The target is a bacterial gamma-glutamylcyclotransferase AIG2-like domain-containing protein.

Target sequence: MSDATEPLFSYGTLQYPDVQCEQFGRLLAGSADALTGFRLRRIVNADPEVVRISGESHYPVLVPDDEGSQRVTGTLYWLTREELDAADIYQAEDYERRRVALESGESAWVYVAAPGLEME

Starting minibinder, the first parent sequence: SEEKAKELREAILEALVKLKEAAAGEGVTFEEVREEREKIFQELKEIPGSKDFKKLMKPYNFLRWLFYKLEQ

Predicted structure:
Amino acid sequence: MSDATEPLFSYGTLQYPDVQCEQFGRLLAGSADALTGFRLRRIVNADPEVVRISGESHYPVLVPDDEGSQRVTGTLYWLTREELDAADIYQAEDYERRRVALESGESAWVYVAAPGLEME
Amino acid sequence: SEEKAKELREAILEALVKLKEAAAGEGVTFEEVREEREKIFQELKEIPGSKDFKKLMKPYNFLRWLFYKLEQ
């Protein structure tokens, strides 16, 4: 068994079992956790066809917020390095991966807004 | 390839249409949309690391996010 020693905090769709199986071929072991020092903001969806069809002009993303009062809940998962590398590949260009401290005291990776995104 | 990337983009947009139909109860099921979403992802895996792949992951990830928002 490859060692699943890479901690990743997810606040989004990776928390769904079918996404986990789709991306990694297995269910991930997880524990509830939370993150501060960030907040959810709304990214403008710049794709007019997607907006027209879906009726959704924005979607949420984490951004740094040193004065943040927001507690972002999610799940801490443990990935192999290969799985973490795969997760990096499947993120859109809107995200970058950072190391953060979770409320539990665990240090973990999290995907946050990349620089230069248009927000409202 | 550009042709494959265009085909995948069209598939993503079509899946979004079907997702809205499923949410409206218009004869498409969420399971049918999930199967199409998964097929699209498997095809995306075949072109990793390309400029076309990076351009497609943004609308694909939006489709995935909206799927769970509407399935609830």

Every structure and effect here is computed rather than measured, with outcomes reflecting how a predicted interface is rated.

## Design 1

Problem: How does the binder fare with Leu16 to His in helix 1 and Lys45 to Glu in helix 2?

Solution: It scores far below the parent sequence and cannot be placed reliably on the target. In the parent, Leu16 rests on target Val50, while Lys45 meets target Tyr90 and hydrogen-bonds to the backbone of target Glu22. A polar ring at a hydrophobic contact and an acid near another acid could both hurt.

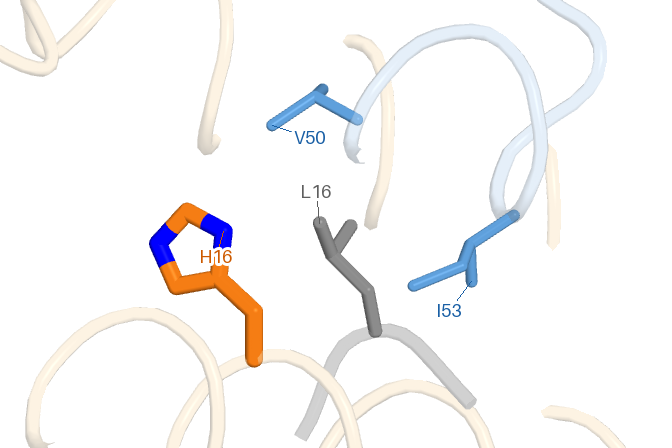
Leu16 to His is overlaid on the parent's pose near target Val50 and Ile53, with the old side chain gray, the new one orange and target residues blue. Each close-up shows one of several predicted models, with close polar atoms joined by dashes; the description keeps to bonds found in a majority of the models.

## Design 2

Problem: What follows from Phe41 to Asn in helix 2 and Met57 to Phe in helix 3?

Solution: The pair is computed to be strongly unfavorable, leaving no trustworthy binding arrangement. Phe41 normally covers target Glu22, Gln23 and Tyr90, and Met57 lies against target Tyr90 and Ala92. Removing one ring and adding another may spoil the fit around that shared tyrosine.

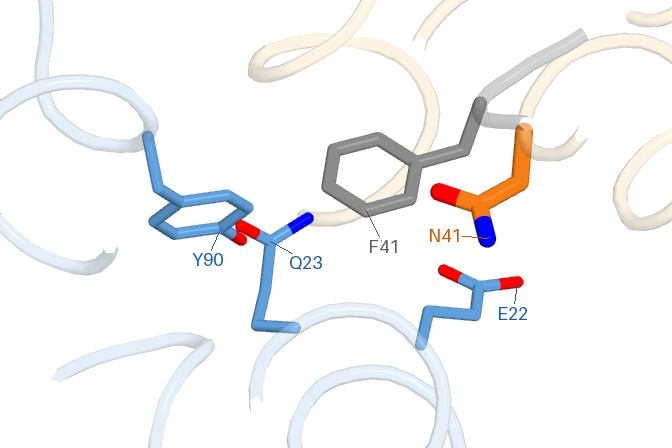
Phe41 to Asn is shown beside target Glu22, Gln23 and Tyr90.

## Design 3

Problem: Helix 1 receives Arg9 to Met and Leu13 to Gln. What is the effect?

Solution: This design scores below the parent sequence. Uncharged Met9 cannot replace the salt bridges from Arg9 to target Asp47 and Glu49. Gln13 keeps the leucine's contact with target Ile53 but loses target Glu49. Both swaps retreat from the same acidic patch, a likely source of the decline.

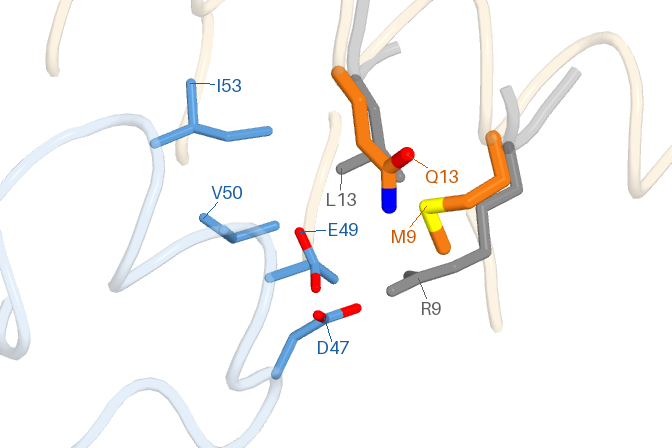
Arg9 to Met and Leu13 to Gln appear with target Asp47, Glu49, Val50 and Ile53.

## Design 4

Problem: What happens when neighbors in helix 2 change, Arg37 to Met and Glu38 to Arg?

Solution: The result is about level with the parent sequence, which is retained. Met37 gives up salt bridges to target Asp18 and Glu22, while Arg38 turns a like-charge encounter with target Asp18 into a salt bridge. The loss and gain plausibly cancel.

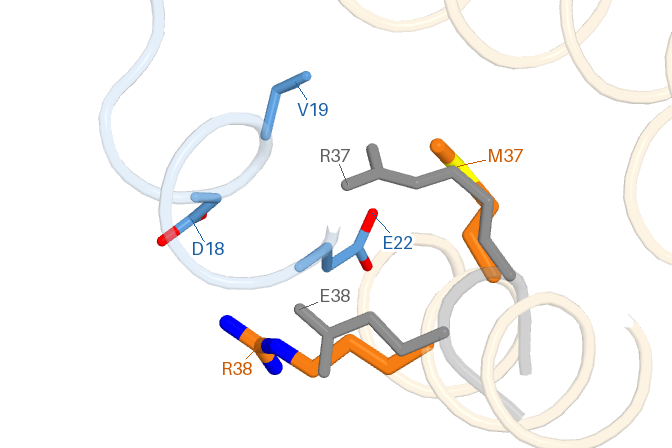
Arg37 to Met and Glu38 to Arg are drawn with target Asp18, Val19 and Glu22.

## Design 5

Problem: How does Phe41 to Asn perform alongside Val17 to Leu in helix 1?

Solution: The combination is computed to be unfavorable. Leu17 sits on target Ile53 just as valine does. Asn41 still meets target Glu22 but falls short of Gln23 and Tyr90, and binder Phe53 also loses that tyrosine. The missing aromatic surface is the likelier cause, though the swaps are not separated.

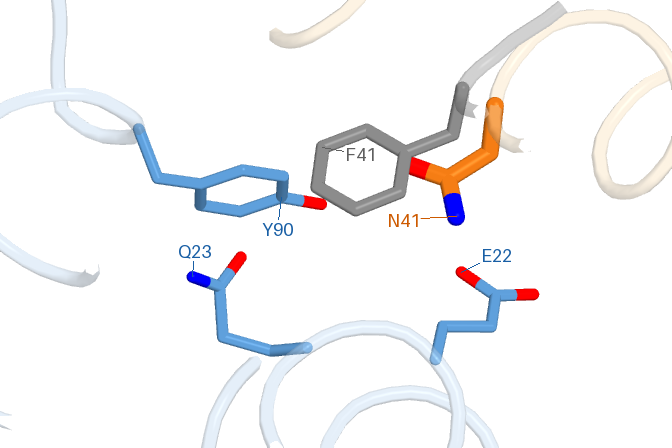
Target Glu22, Gln23 and Tyr90 accompany the Phe41 to Asn swap.

## Design 6

Problem: Where do Leu13 to Ile and Phe41 to Tyr leave the binder?

Solution: It scores below the parent sequence. Ile13 preserves contact with target Glu49 and Ile53, and Tyr41 adds a hydrogen bond to target Gln23. However, binder Arg64 loses its own bond to that glutamine, and binder Lys45 releases the backbone of target Glu22. The added hydroxyl may unsettle an existing polar network.

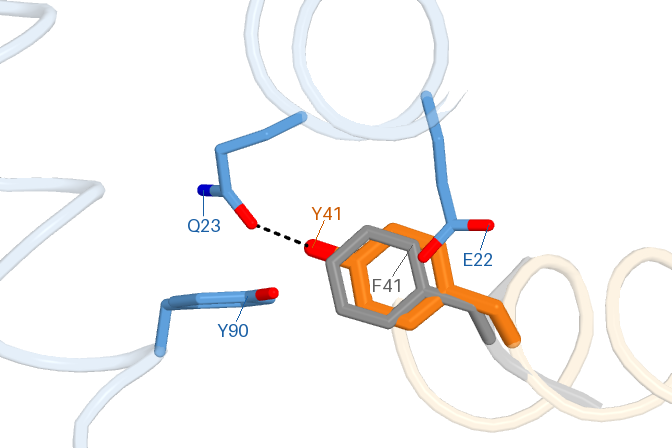
Phe41 to Tyr is seen against target Glu22, Gln23 and Tyr90.

## Design 7

Problem: What comes of Leu16 to Phe in helix 1 with Phe62 to Tyr in helix 3?

Solution: Together they are computed to be unfavorable. Phe16 reaches beyond target Val50 to Ile53 and Ser54. Tyr62 keeps target Asn45, Val50, Glu56 and Tyr59, loses target Ser54, and hydrogen-bonds to the backbone of target Glu56. These mostly added contacts do not explain the drop.

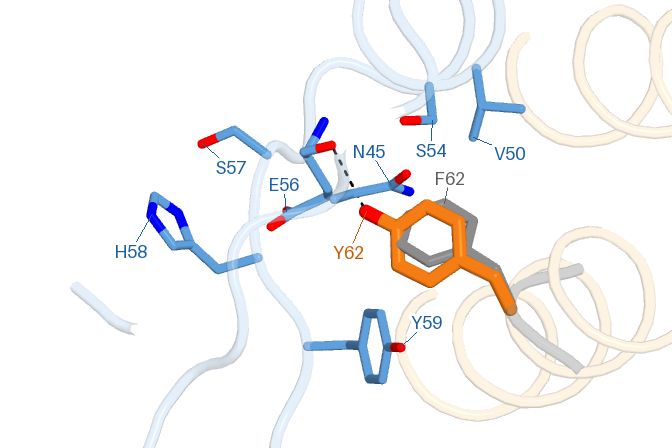
Phe62 to Tyr is shown among target residues including Asn45, Val50, Ser54, Glu56 and Tyr59.

## Design 8

Problem: Phe62 to Leu is paired with Gln72 to Ala at the binder's end. How do they compare?

Solution: They score below the parent sequence. Leu62 holds on to target Val50 and Tyr59 but no longer reaches Asn45, Ser54 or Glu56, and binder Leu16 comes off target Val50. Since Gln72 only grazes target Tyr16 to begin with, an underfilled site around binder position 62 is the more natural explanation.

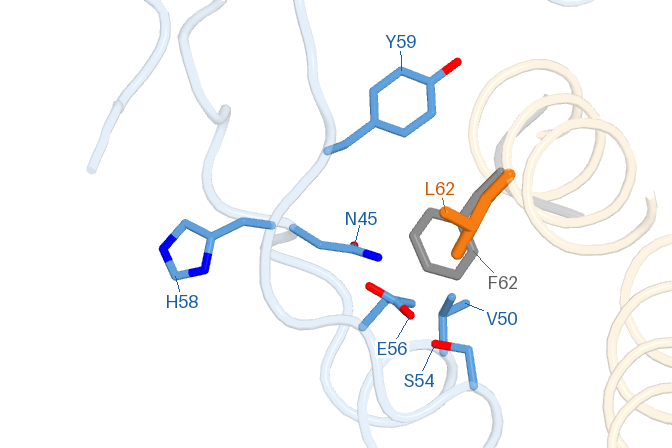
Phe62 to Leu appears with target Asn45, Val50, Ser54, Glu56, His58 and Tyr59.

## Design 9

Problem: What does Phe41 to Tyr do when joined by Lys69 to His in helix 3?

Solution: The computed effect is unfavorable. His69 loses the lysine's salt bridge to target Glu56. Tyr41 keeps target Glu22 and Tyr90 but not Gln23, and binder Lys45 again loses its hydrogen bond to the target backbone. Two declines with different partners suggest that tyrosine suits this position less well than phenylalanine.

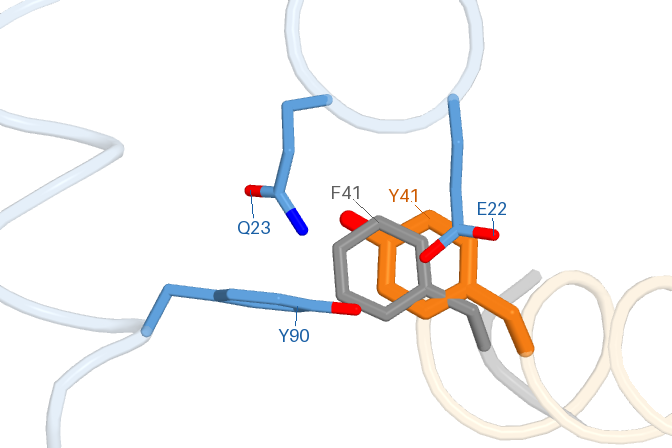
Phe41 to Tyr is drawn near target Glu22, Gln23 and Tyr90.

## Design 10

Problem: How does the binder respond to Lys45 to Pro in helix 2 and Arg64 to Lys in helix 3?

Solution: It scores far below the parent sequence and shifts on the target. Arg64 lies against target Thr13 and Val19, pairs with target Glu22 and hydrogen-bonds to target Gln23. Lys64 keeps the charge but lacks arginine's broad hydrogen-bonding head and makes only glancing contacts. Pro45 loses target Tyr90 and may distort its helix, so either swap could be responsible.

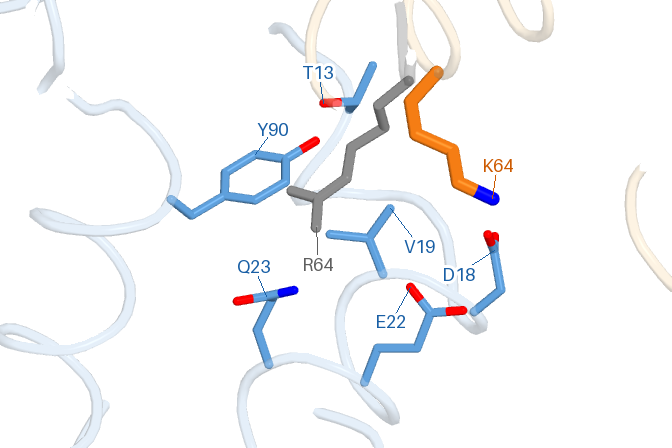
Arg64 to Lys is shown with target Thr13, Asp18, Val19, Glu22, Gln23 and Tyr90.

## Design 11

Problem: What is the outcome of Val17 to Thr in helix 1 plus Lys58 to Asn in helix 3?

Solution: These swaps are computed to be strongly unfavorable. The more polar Thr17 only brushes target Ile53, and Asn58 reduces a salt bridge with target Asp94 to a hydrogen bond. Binder Arg64 also loses its bond to target Gln23. The losses may add up, although they do not clearly account for so large a fall.

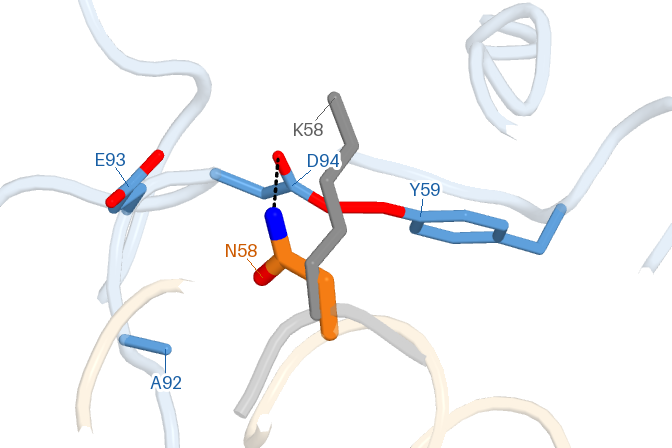
Lys58 to Asn is pictured beside target Tyr59, Ala92, Glu93 and Asp94.

## Design 12

Problem: How does Glu38 to Arg in helix 2 perform alongside Tyr68 to His in helix 3?

Solution: The design scores above the parent sequence and takes its place, carrying both swaps forward. Arg38 only skims target Glu22, but the swap removes a negative charge near target Asp18, against which binder Arg34 now settles. His68 keeps the tyrosine's contact with target Tyr16 and its hydrogen bond to target Asp18, while giving up target Thr13 and Val19. Relief of repulsion, this time with binder Arg37 intact, is a plausible reason, though the histidine may contribute too.

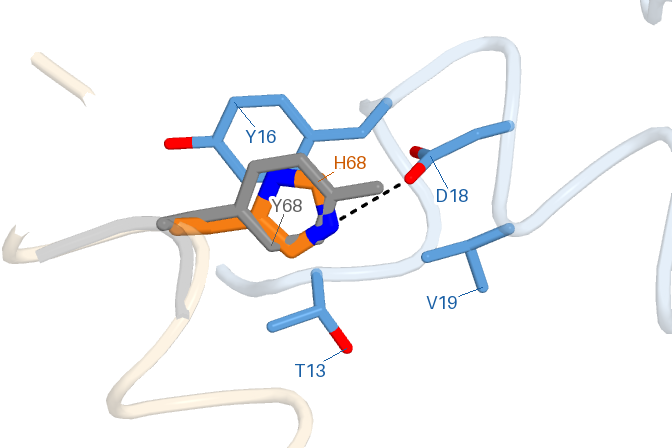
Tyr68 to His appears with target Thr13, Tyr16, Asp18 and Val19.

## Design 13

Problem: What happens with Leu13 to Ile and Arg64 to Tyr?

Solution: The pair scores far below the new parent sequence, and no dependable complex is predicted. Tyrosine cannot reproduce the charge pairing of Arg64 with target Glu22, and its rigid ring may fit poorly among target Thr13, Val19 and Gln23. Ile13 preserves the leucine's contacts in design 6, so suspicion falls mainly on Tyr64.

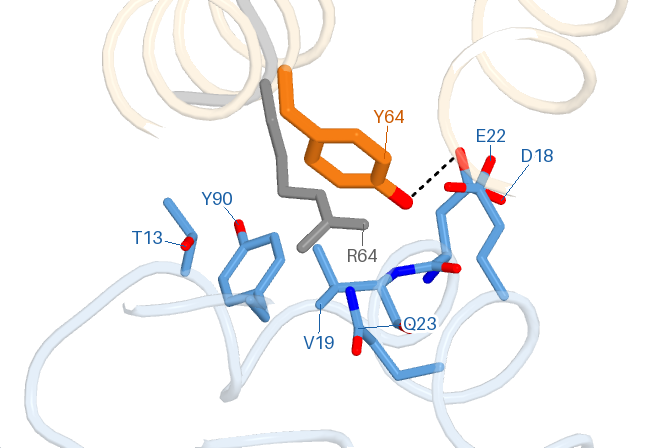
Arg64 to Tyr is drawn among target Thr13, Asp18, Val19, Glu22, Gln23 and Tyr90.

## Design 14

Problem: Leu16 to Phe in helix 1 comes with Pro59 to Ala in helix 3. What is the effect?

Solution: The combination is computed to be favorable, and both swaps enter the parent sequence. Phe16 keeps target Val50 and adds Ser54, which binder Phe62 relinquishes. Binder Trp65 gains target Thr13, while binder Val17 loses target Ile53. Ala59, like the proline, only grazes target Asp47 and Val50, so any benefit may come from a more regular helix. Phe16 also appears in the unfavorable design 7, so its accompanying swap seems to matter.

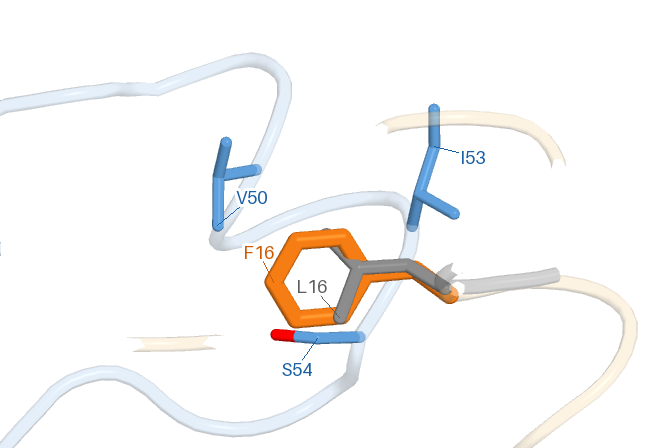
Leu16 to Phe is shown beside target Val50, Ile53 and Ser54.

## Design 15

Problem: What follows when helix 3 takes Arg64 to Gln and Phe67 to Arg?

Solution: This design scores far below the parent sequence. Gln64 makes only faint contacts where arginine engages target Thr13, Val19, Glu22 and Gln23. Arg67 forms a salt bridge with target Asp18, which the phenylalanine hardly reaches, but binder Arg34 loses its bridge to the same acid. A nearby positive charge apparently cannot stand in for Arg64.

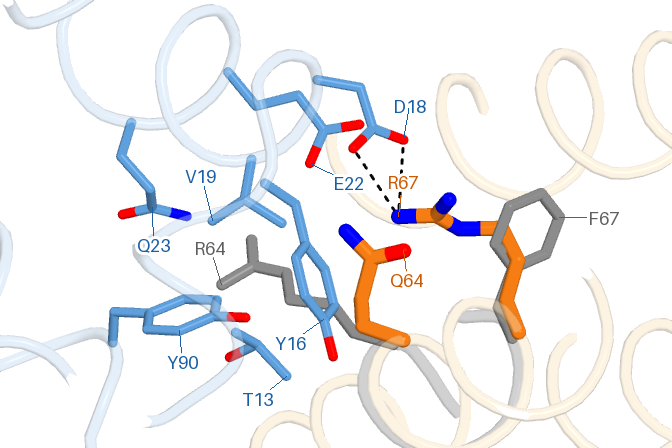
Arg64 to Gln and Phe67 to Arg appear with target residues including Thr13, Asp18, Val19, Glu22 and Gln23.

## Design 16

Problem: Where do Glu46 to Lys in helix 2 and Lys69 to Leu in helix 3 leave the binder?

Solution: It scores about the same as the parent sequence, and neither swap is kept. Binder position 46 has no consistent target partner in either form. Leu69 forfeits the salt bridge to target Glu56, and binder Gln72 loses a hydrogen bond to target Tyr16, seemingly at little cost.

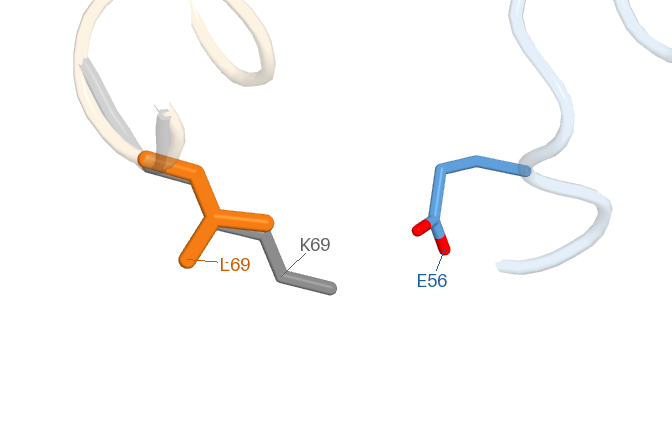
Lys69 to Leu is pictured with target Glu56.

## Design 17

Problem: What if Lys69 to Leu is instead paired with Glu21 to Lys in helix 1?

Solution: The computed effect is roughly neutral, so the parent sequence stands. Binder position 21 makes no lasting target contact before or after, and the bridge to target Glu56 disappears again. Two similar results suggest that this bridge is dispensable, as charge pairs exposed to water often are.

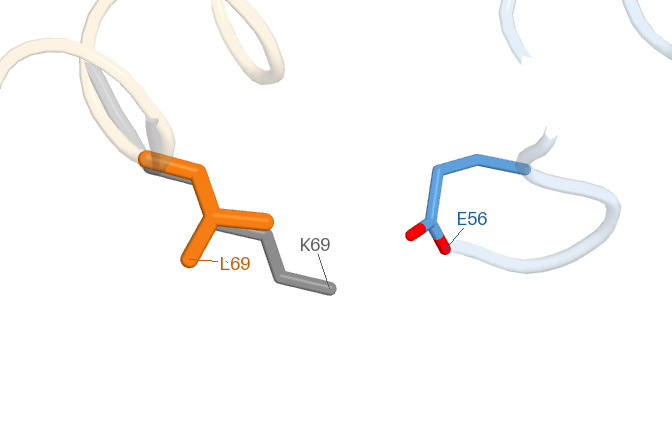
Target Glu56 is shown next to the Lys69 to Leu swap.

## Design 18

Problem: How does the binder fare with Lys58 to Arg and Asn61 to Leu, both in helix 3?

Solution: It scores about level with the parent sequence, which stays in place. Arg58 preserves the salt bridge to target Asp94, while Leu61 loses the hydrogen bond to the backbone of target Tyr90. Binder Arg64 trades its bridge with target Glu22 for a hydrogen bond to target Thr13, suggesting that its value extends beyond one charge pair.

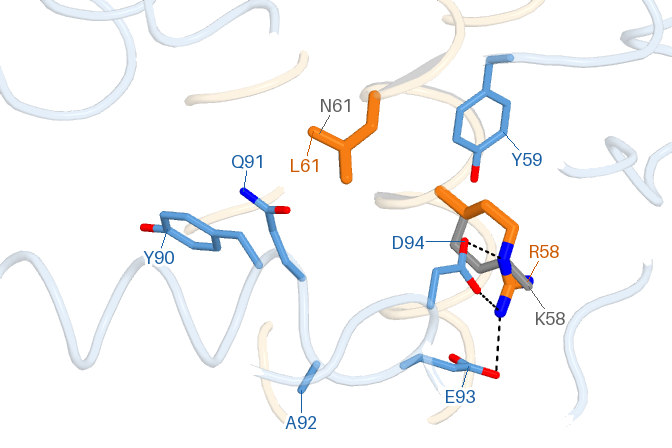
Lys58 to Arg and Asn61 to Leu are drawn with target residues including Tyr90, Gln91 and Asp94.

## What the predictions favor

The best overall is design 14, which scores far above the starting binder and carries Leu16 to Phe, Glu38 to Arg, Pro59 to Ala and Tyr68 to His.

Final sequence: SEEKAKELREAILEAFVKLKEAAAGEGVTFEEVREERRKIFQELKEIPGSKDFKKLMKAYNFLRWLFHKLEQ

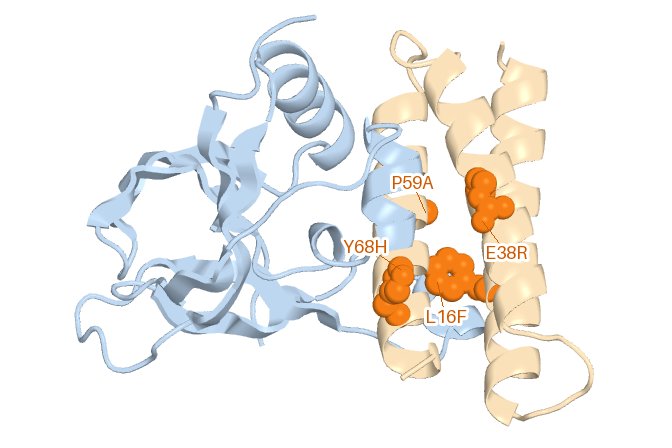
The final complex has the target in pale blue and the binder in pale orange, with side chains that differ from the start as orange spheres.

The predictions favor a binder that meets this acidic surface with positive charges and well-fitted rings, although paired swaps make each positional preference an inference. Binder Arg64 has the strongest case, since every design replacing it scores far below its parent. Binder Phe41, against target Tyr90, and Phe62, against target Val50 and Tyr59, are favored over both tyrosine and the smaller residues tried. Binder Trp65 adds modelled contact with target Tyr59 and Pro60 but is never varied.

Around this core, the favored binder sets Arg9 against target Asp47 and Glu49, Arg34 and Arg37 against target Asp18, and lysine or arginine at position 58 against target Asp94. It keeps helix 1 hydrophobic at positions 13, 16 and 17, accommodates histidine at 68, and tolerates leucine at 61 or 69. The predictions argue against an acid near target Asp18 or Glu22, proline within the contacting helices, and polar replacements for the side chains covering target Val50, Ile53 and Tyr90.